# Optimizing an antibody Fv against a cupin type-2 domain-containing protein

The target is a cupin type-2 domain-containing protein from Actinomycetes. The antibody's heavy chain is HC and its light chain is LC, each numbered sequentially from its first residue.

Target sequence: MTWTAMSTVEGLSLIGGQGRFRTLATAEGGLAYEIHYPAGVASPVHSHDHDSIVYLISGSLRGTLDGADVTLEAGGTIVHPRGVPHSVEAIVDSQWVEFKTPLPARPPIAE

Starting antibody, the first parent sequence: VH: EVQLVESGGGLVQPGGSLRLSCAASEITIKDADMRWVRQAPGKGLEWVSDIWVGDVIIYADSVKGRFSISRDNSKNTMYLQMSDLRAEDTAVYYCARVRGGGKYYMDVWGQGTTVTVSS VL: DIQMTQSPASLSASVGDRVTISCQASQDIGNGVNWYQHKPGRAPKLLIFDAKNLHTGVPSRFSGSGSGTHFTLTISSLQPEDIATYYCLQPKKYPITFGGGTKVEIK

Folding the sequences together gives this model.
Amino acid sequence: MTWTAMSTVEGLSLIGGQGRFRTLATAEGGLAYEIHYPAGVASPVHSHDHDSIVYLISGSLRGTLDGADVTLEAGGTIVHPRGVPHSVEAIVDSQWVEFKTPLPARPPIAE
Amino acid sequence: EVQLVESGGGLVQPGGSLRLSCAASEITIKDADMRWVRQAPGKGLEWVSDIWVGDVIIYADSVKGRFSISRDNSKNTMYLQMSDLRAEDTAVYYCARVRGGGKYYMDVWGQGTTVTVSS
Amino acid sequence: DIQMTQSPASLSASVGDRVTISCQASQDIGNGVNWYQHKPGRAPKLLIFDAKNLHTGVPSRFSGSGSGTHFTLTISSLQPEDIATYYCLQPKKYPITFGGGTKVEIK
């Protein structure tokens, strides 16, 4: 499976460097990405018109969800509901699966 | 300059197959969002298929299950494999680059390749 | 699906005339309209993106306006090289949809 450099999320530049991603699956109802952020890399506050469900495989994430501080440890899940502002920062090297539903109307992450 | 060149069009019988190519220069095709658009004789432009960076693929309902978009990064070329062709698939087929970053517009187009589906 | 309705389907005007082409979206798309020029035998060409932004290299006689559901493309002084079919497009939701086109001719 081929990894792609990740420099933006929802058209906004990542903070602290680049991540990487790969497409795990696409279906009628949505898609799944695998995402890796090195320690200190972050998504700035953003929102989108689809839900994102995060399952953290390894590492540790912190961020905000609707203005409140959140953290996520390996094995945990969090939902970023459509229309709700959120941010994500890797405290250490972190790797997660992100399910997006419904299928986004445009590419949500890019190089 | 960035260029896209389509090839592979031709005359084919109903139920037949054809593979279109879109060769790119001065962009790396695996790092671009790409699109197929077609125009049937006497008709307007119609979207056919998209392939995003990361190989997320979306098709128009009229071609879903019959057309397959792909790319070969070693040849810097996008493909449209067309199967079970029908008369309504007769068109000039264009490939285009879609600019990302929230401004989803086609800034580079090829000159097109003609597909004719006829007995 | 978002339907894009263009009017008129065709028009004839004299060199130097002001030409206005309308595009109506079946639902609110904000500023999400792009305009393309298509001449027979050539690739389509981007004119306007995001309703109002003139693409690099496009003559300043072209302009776009509108938001929500109603959009216009204006050619302030029609030139002979502007003979073409013009299409609006919404890129905001799949399926991506074009208007039916407006064929512009010189009298």

Every structure and every binding outcome described here was computed, not measured.

## LC Lys92Trp

The change LC Lys92Trp was predicted to leave binding to the target unchanged, so the parent sequence was kept. Lys92 sat in CDR-L3 with its positive charge close to the target's Arg106, an unfavorable pairing of like charges. Trp92 removed that charge, but its large aromatic ring made only slight contact with the target's Ala105 and Arg106. Relief from repulsion may have counted for little because so little new contact replaced it.

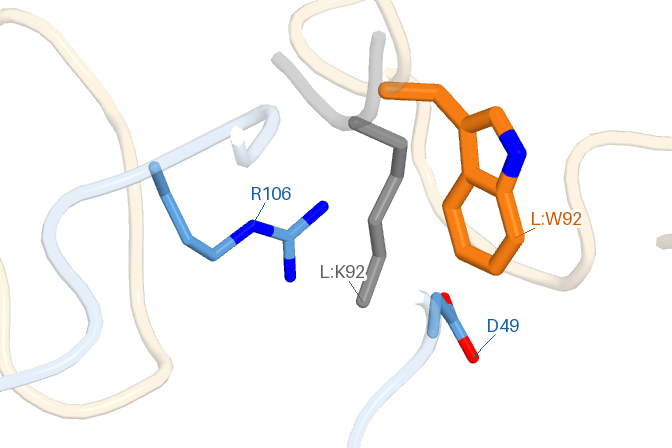
LC Lys92Trp near target residues Asp49 and Arg106, with the old side chain in gray, the new one in orange and the target's residues in blue. Each close-up shows one of several predicted models, with close polar atoms joined by dashes; a bond that most other predictions lack is treated as absent in the text.

## HC Asp33Ala + LC Tyr94Leu

Relative to the parent sequence, HC Asp33Ala + LC Tyr94Leu was predicted to make the interaction with the target far weaker, and the pair was dropped. In the parent, Asp33 of CDR-H1 touched the target's Pro107 only lightly, while Tyr94 of CDR-L3 packed against Ala105. The model found no reliable placement for the mutant, so its contacts cannot be compared. Loss of the tyrosine ring may have contributed, but the two changes were made together and neither can be blamed alone.

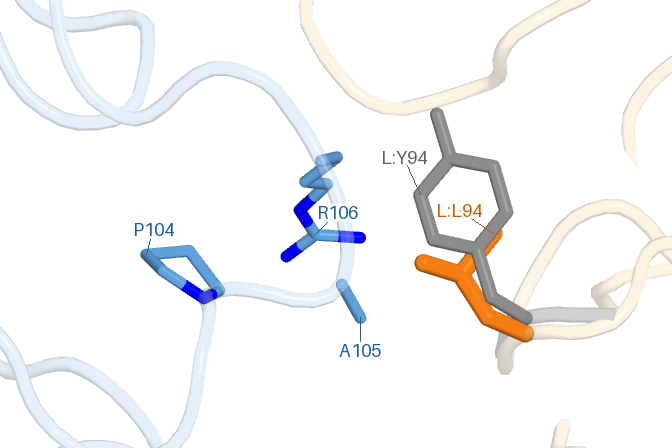
LC Tyr94Leu, laid onto the earlier design's pose, near target residues Pro104, Ala105 and Arg106.

## HC Val56Phe + LC Lys93Arg

With HC Val56Phe + LC Lys93Arg, predicted binding came out far weaker than for the parent sequence, which therefore stayed in place. Val56, in CDR-H2, had packed on the target's Leu31, a strand residue. Lys93, in CDR-L3, had only grazed Ala105. The mutant's interface could not be modelled with confidence. Phenylalanine is apolar like valine but much bulkier, so crowding at position 56 is a plausible cause, though the simultaneous LC change leaves this unproven.

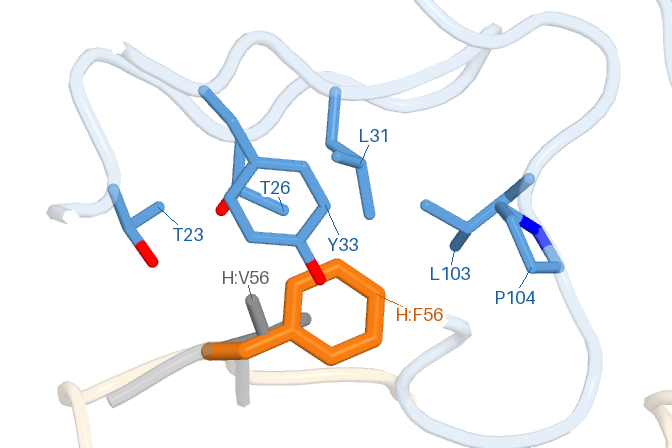
HC Val56Phe near target residues Thr23, Thr26, Leu31, Tyr33, Leu103 and Pro104.

## HC Gly54Phe

Once HC Gly54Phe was introduced, the antibody became, by prediction, a far weaker binder, and the change was not carried forward. Gly54 sat in CDR-H2, where its backbone hydrogen-bonded to the target's Thr23. No trustworthy pose emerged for Phe54. The likely problem was size: glycine has no side chain, and a large ring placed there may have kept the loop from lying as close to the target.

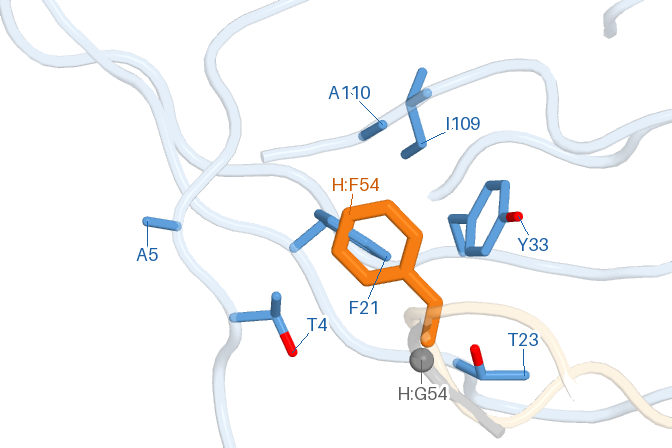
HC Gly54Phe, laid onto the earlier design's pose, near target residues Thr4, Ala5, Phe21, Thr23, Tyr33, Ile109 and Ala110.

## HC Tyr104Ile

In terms of predicted binding, HC Tyr104Ile was a step backward from the parent sequence, which was retained. Tyr104, in CDR-H3, had packed on the target's Arg106 and Pro107, and its side chain had hydrogen-bonded to the backbone of Pro107. The position of Ile104 was too uncertain to read contacts from. Isoleucine is apolar, but it has neither an aromatic ring nor a hydroxyl group, which probably explains the loss.

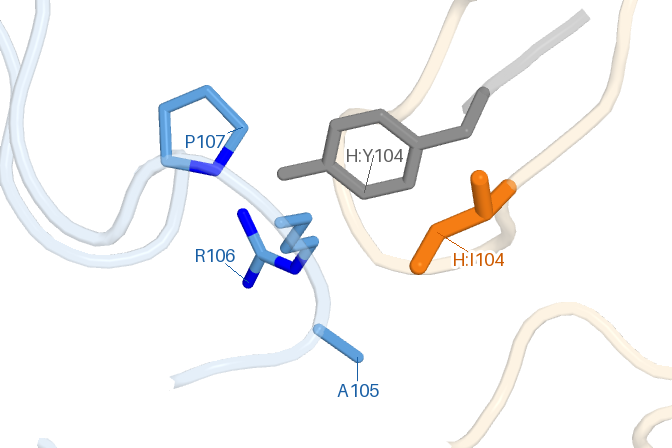
HC Tyr104Ile near target residues Ala105, Arg106 and Pro107.

## HC Tyr104Ala

Against the target, the HC Tyr104Ala mutant was predicted to perform far worse than the parent sequence, and Tyr104 remained. The contacts at stake were the same: packing on Arg106 and Pro107, and the side-chain hydrogen bond to the backbone of Pro107. Again the model gave no dependable interface. Alanine's single methyl group can supply neither the broad packing surface nor the hydrogen bond, which likely accounts for the large drop.

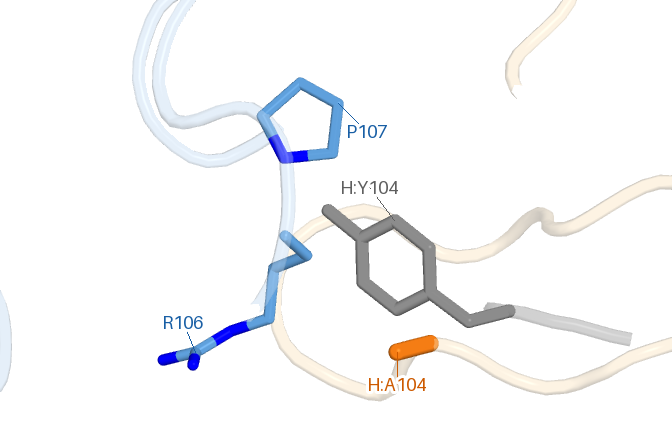
HC Tyr104Ala near target residues Arg106 and Pro107.

## LC Gly32Glu

The change LC Gly32Glu was predicted to strengthen binding to the target, and the mutant became the new parent sequence. Gly32, in CDR-L1, had made no steady contact with the target. Glu32 formed a salt bridge with Arg106, and elsewhere HC Val53 came to pack on the target's Thr4. The opposite charges of Glu32 and Arg106 offer the simplest explanation for the gain.

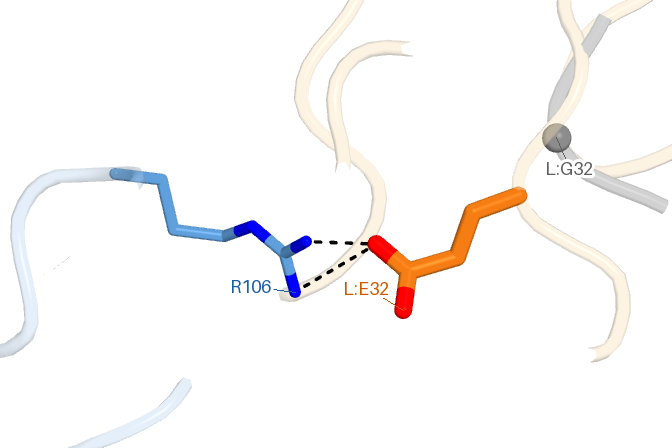
LC Gly32Glu near target residue Arg106.

## LC Glu32Asp

Relative to the parent sequence, LC Glu32Asp was predicted to make the interaction with the target neither stronger nor weaker, so Glu32 was kept. Aspartate carries the same negative charge on a side chain one carbon shorter, and it preserved the salt bridge with Arg106. The packing of HC Val53 on Thr4 disappeared, at no evident cost. Retention of the charge pair probably explains the similar result.

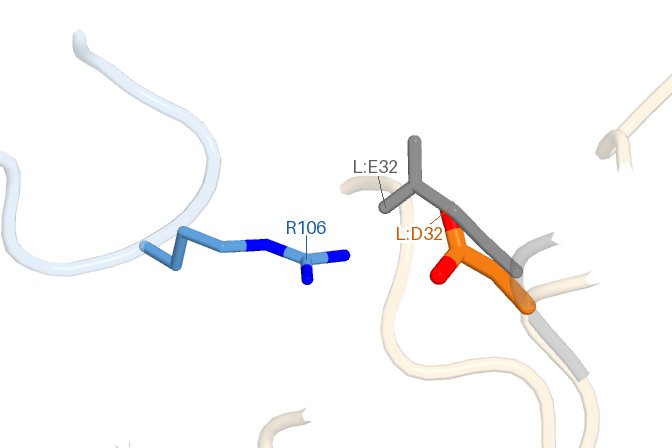
LC Glu32Asp near target residue Arg106.

## HC Asp33Leu

With HC Asp33Leu, predicted binding came out far weaker than for the parent sequence, and the change was set aside. Asp33 still made only light contact with the target's Pro107, and Leu33 could not be placed with confidence. So small a contact does not explain so large a loss. All that can be said is that leucine removed the acid's negative charge and polarity, as alanine had in the earlier double mutant.

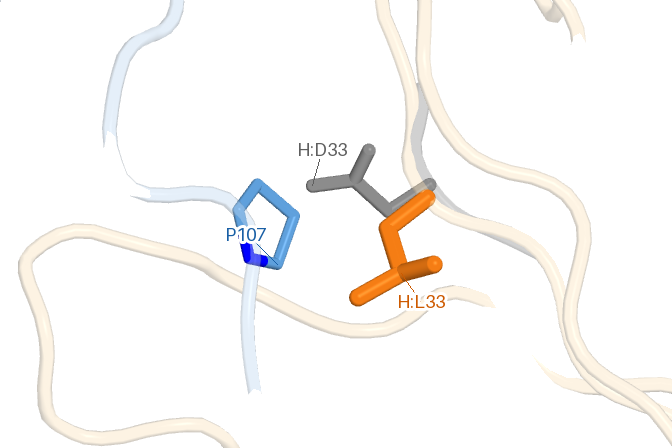
HC Asp33Leu, laid onto the earlier design's pose, near target residue Pro107.

## HC Val56Asp

Once HC Val56Asp was introduced, the antibody became, by prediction, a far weaker binder, and Val56 stayed. In this parent, Val56 packed on two strand residues of the target, Thr23 and Leu31. The model offered no firm position for Asp56. Aspartate is not much larger than valine, but it is charged, and burying that charge beside apolar Leu31 was probably costly.

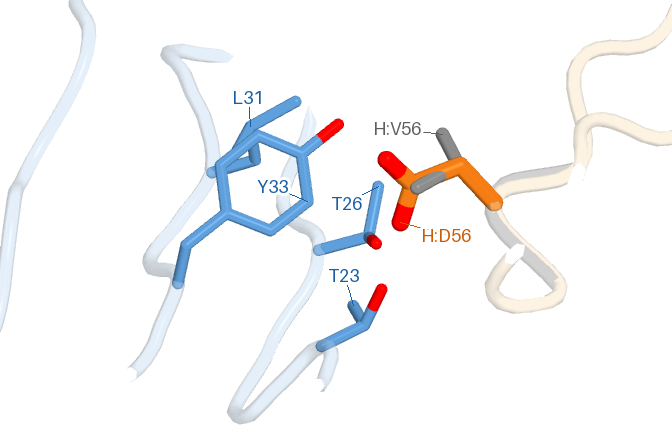
HC Val56Asp, laid onto the earlier design's pose, near target residues Thr23, Thr26, Leu31 and Tyr33.

## HC Gly101Tyr

In terms of predicted binding, HC Gly101Tyr was neither a gain nor a loss relative to the parent sequence, which was left as it was. Gly101, in CDR-H3, had only brushed the target's Gly11. Tyr101 hydrogen-bonded to Glu10 and packed on Glu10, Gly11 and Arg106, while HC Val53 lost its packing on Thr4. The contacts alone do not show why so many additions brought no predicted benefit.

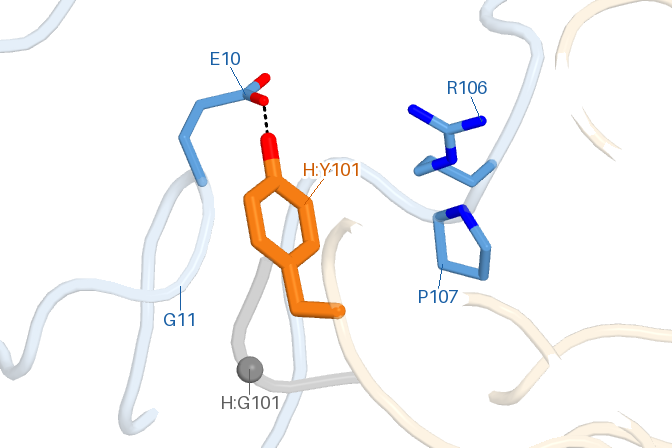
HC Gly101Tyr near target residues Glu10, Gly11, Arg106 and Pro107.

## HC Gly54Ala

Against the target, the HC Gly54Ala mutant was predicted to perform better than the parent sequence, and it took over as the new parent. The backbone hydrogen bond from position 54 to Thr23 was kept, and the added methyl group packed on the target's Phe21. The gain probably came from this small apolar contact, made by a side chain slight enough to fit where phenylalanine had apparently been too large.

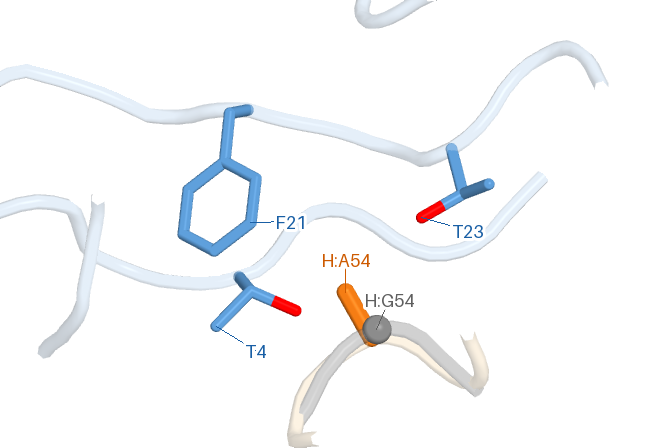
HC Gly54Ala near target residues Thr4, Phe21 and Thr23.

## HC Val56Thr

The change HC Val56Thr was predicted to weaken binding to the target, so it was not adopted. Val56 now packed on Thr23, Leu31 and Tyr33. Thr56 packed on Thr26 instead and lost all three of those contacts. Threonine is close to valine in size but more polar, which probably suits this largely apolar patch less well.

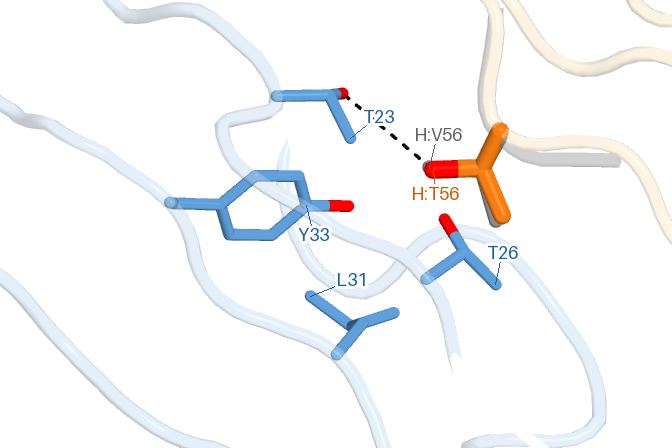
HC Val56Thr near target residues Thr23, Thr26, Leu31 and Tyr33.

## HC Val53Glu

Relative to the parent sequence, HC Val53Glu was predicted to make the interaction with the target stronger, and it was carried forward. Val53, in CDR-H2, had touched Thr4 only lightly. Glu53 packed on Thr4, and its side chain hydrogen-bonded to the backbone of the target's Glu111. It also brought its negative charge close to that of Glu111. The new packing and hydrogen bond presumably outweighed this repulsion.

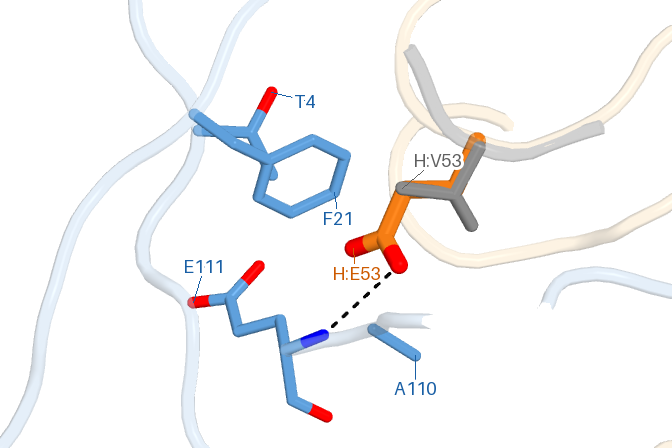
HC Val53Glu near target residues Thr4, Phe21, Ala110 and Glu111.

## HC Gly101Pro + HC Tyr104Trp

With HC Gly101Pro + HC Tyr104Trp, predicted binding came out stronger than for the parent sequence, and both changes were accepted. Gly101 had made slight contact with Arg106, while Tyr104 had packed on Arg106 and Pro107. Pro101 packed on both residues and formed a backbone hydrogen bond to Arg106. Trp104 kept the packing, and its side chain hydrogen-bonded to the backbone of Ala105. In exchange, LC Pro91 lost a backbone hydrogen bond to Arg106, and LC Tyr94 lost its packing on Pro104. The added CDR-H3 contacts probably outweighed these losses, but the two changes were never separated.

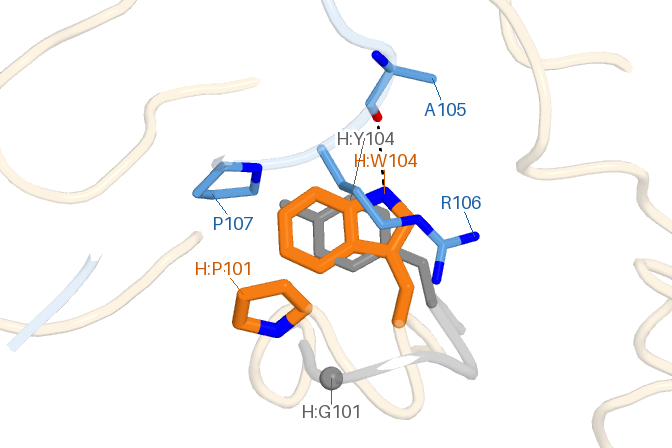
HC Gly101Pro + HC Tyr104Trp near target residues Ala105, Arg106 and Pro107.

## The final design

This last mutant was the best overall. It combined LC Gly32Glu, HC Gly54Ala, HC Val53Glu, HC Gly101Pro and HC Tyr104Trp, and it was predicted to bind far better than the starting antibody.

Final antibody sequence: VH: EVQLVESGGGLVQPGGSLRLSCAASEITIKDADMRWVRQAPGKGLEWVSDIWEADVIIYADSVKGRFSISRDNSKNTMYLQMSDLRAEDTAVYYCARVRGPGKWYMDVWGQGTTVTVSS VL: DIQMTQSPASLSASVGDRVTISCQASQDIGNEVNWYQHKPGRAPKLLIFDAKNLHTGVPSRFSGSGSGTHFTLTISSLQPEDIATYYCLQPKKYPITFGGGTKVEIK

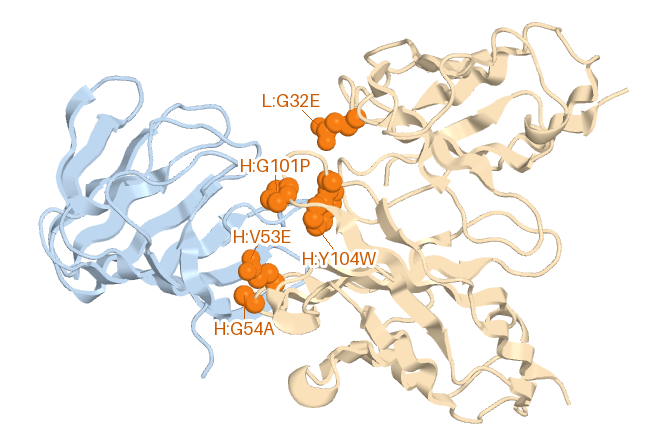
The whole final complex, with the target in pale blue, the antibody in pale orange and the side chains that differ from the start shown as orange spheres.

## What this target wants from a binder

The predictions favored a binder that grips the target's loop from Pro104 to Pro108 while CDR-H2 lies against its strands. On the loop, HC position 104 called for a large aromatic side chain: isoleucine and alanine were both predicted to be worse than tyrosine. Tryptophan did well, though only alongside Pro101, so the credit is shared. HC Trp52 packed broadly on the same loop and on Leu31, but was never varied. At LC position 32, an acid able to pair with Arg106 was favored, and glutamate and aspartate served about equally.

In CDR-H2, position 54 favored a very small side chain, with alanine better than glycine and phenylalanine far worse. Position 56 favored valine: threonine was worse and aspartate far worse, while phenylalanine failed only in company with another change. Position 53 favored glutamate, despite the nearby charge of Glu111.

The predictions advised against replacing HC Asp33, although its contacts do not show why. They also gave no reason to add bulk at LC position 92 or to put tyrosine at HC position 101, where new contacts brought no expected gain. The separate effects of LC Tyr94Leu and LC Lys93Arg remain unknown.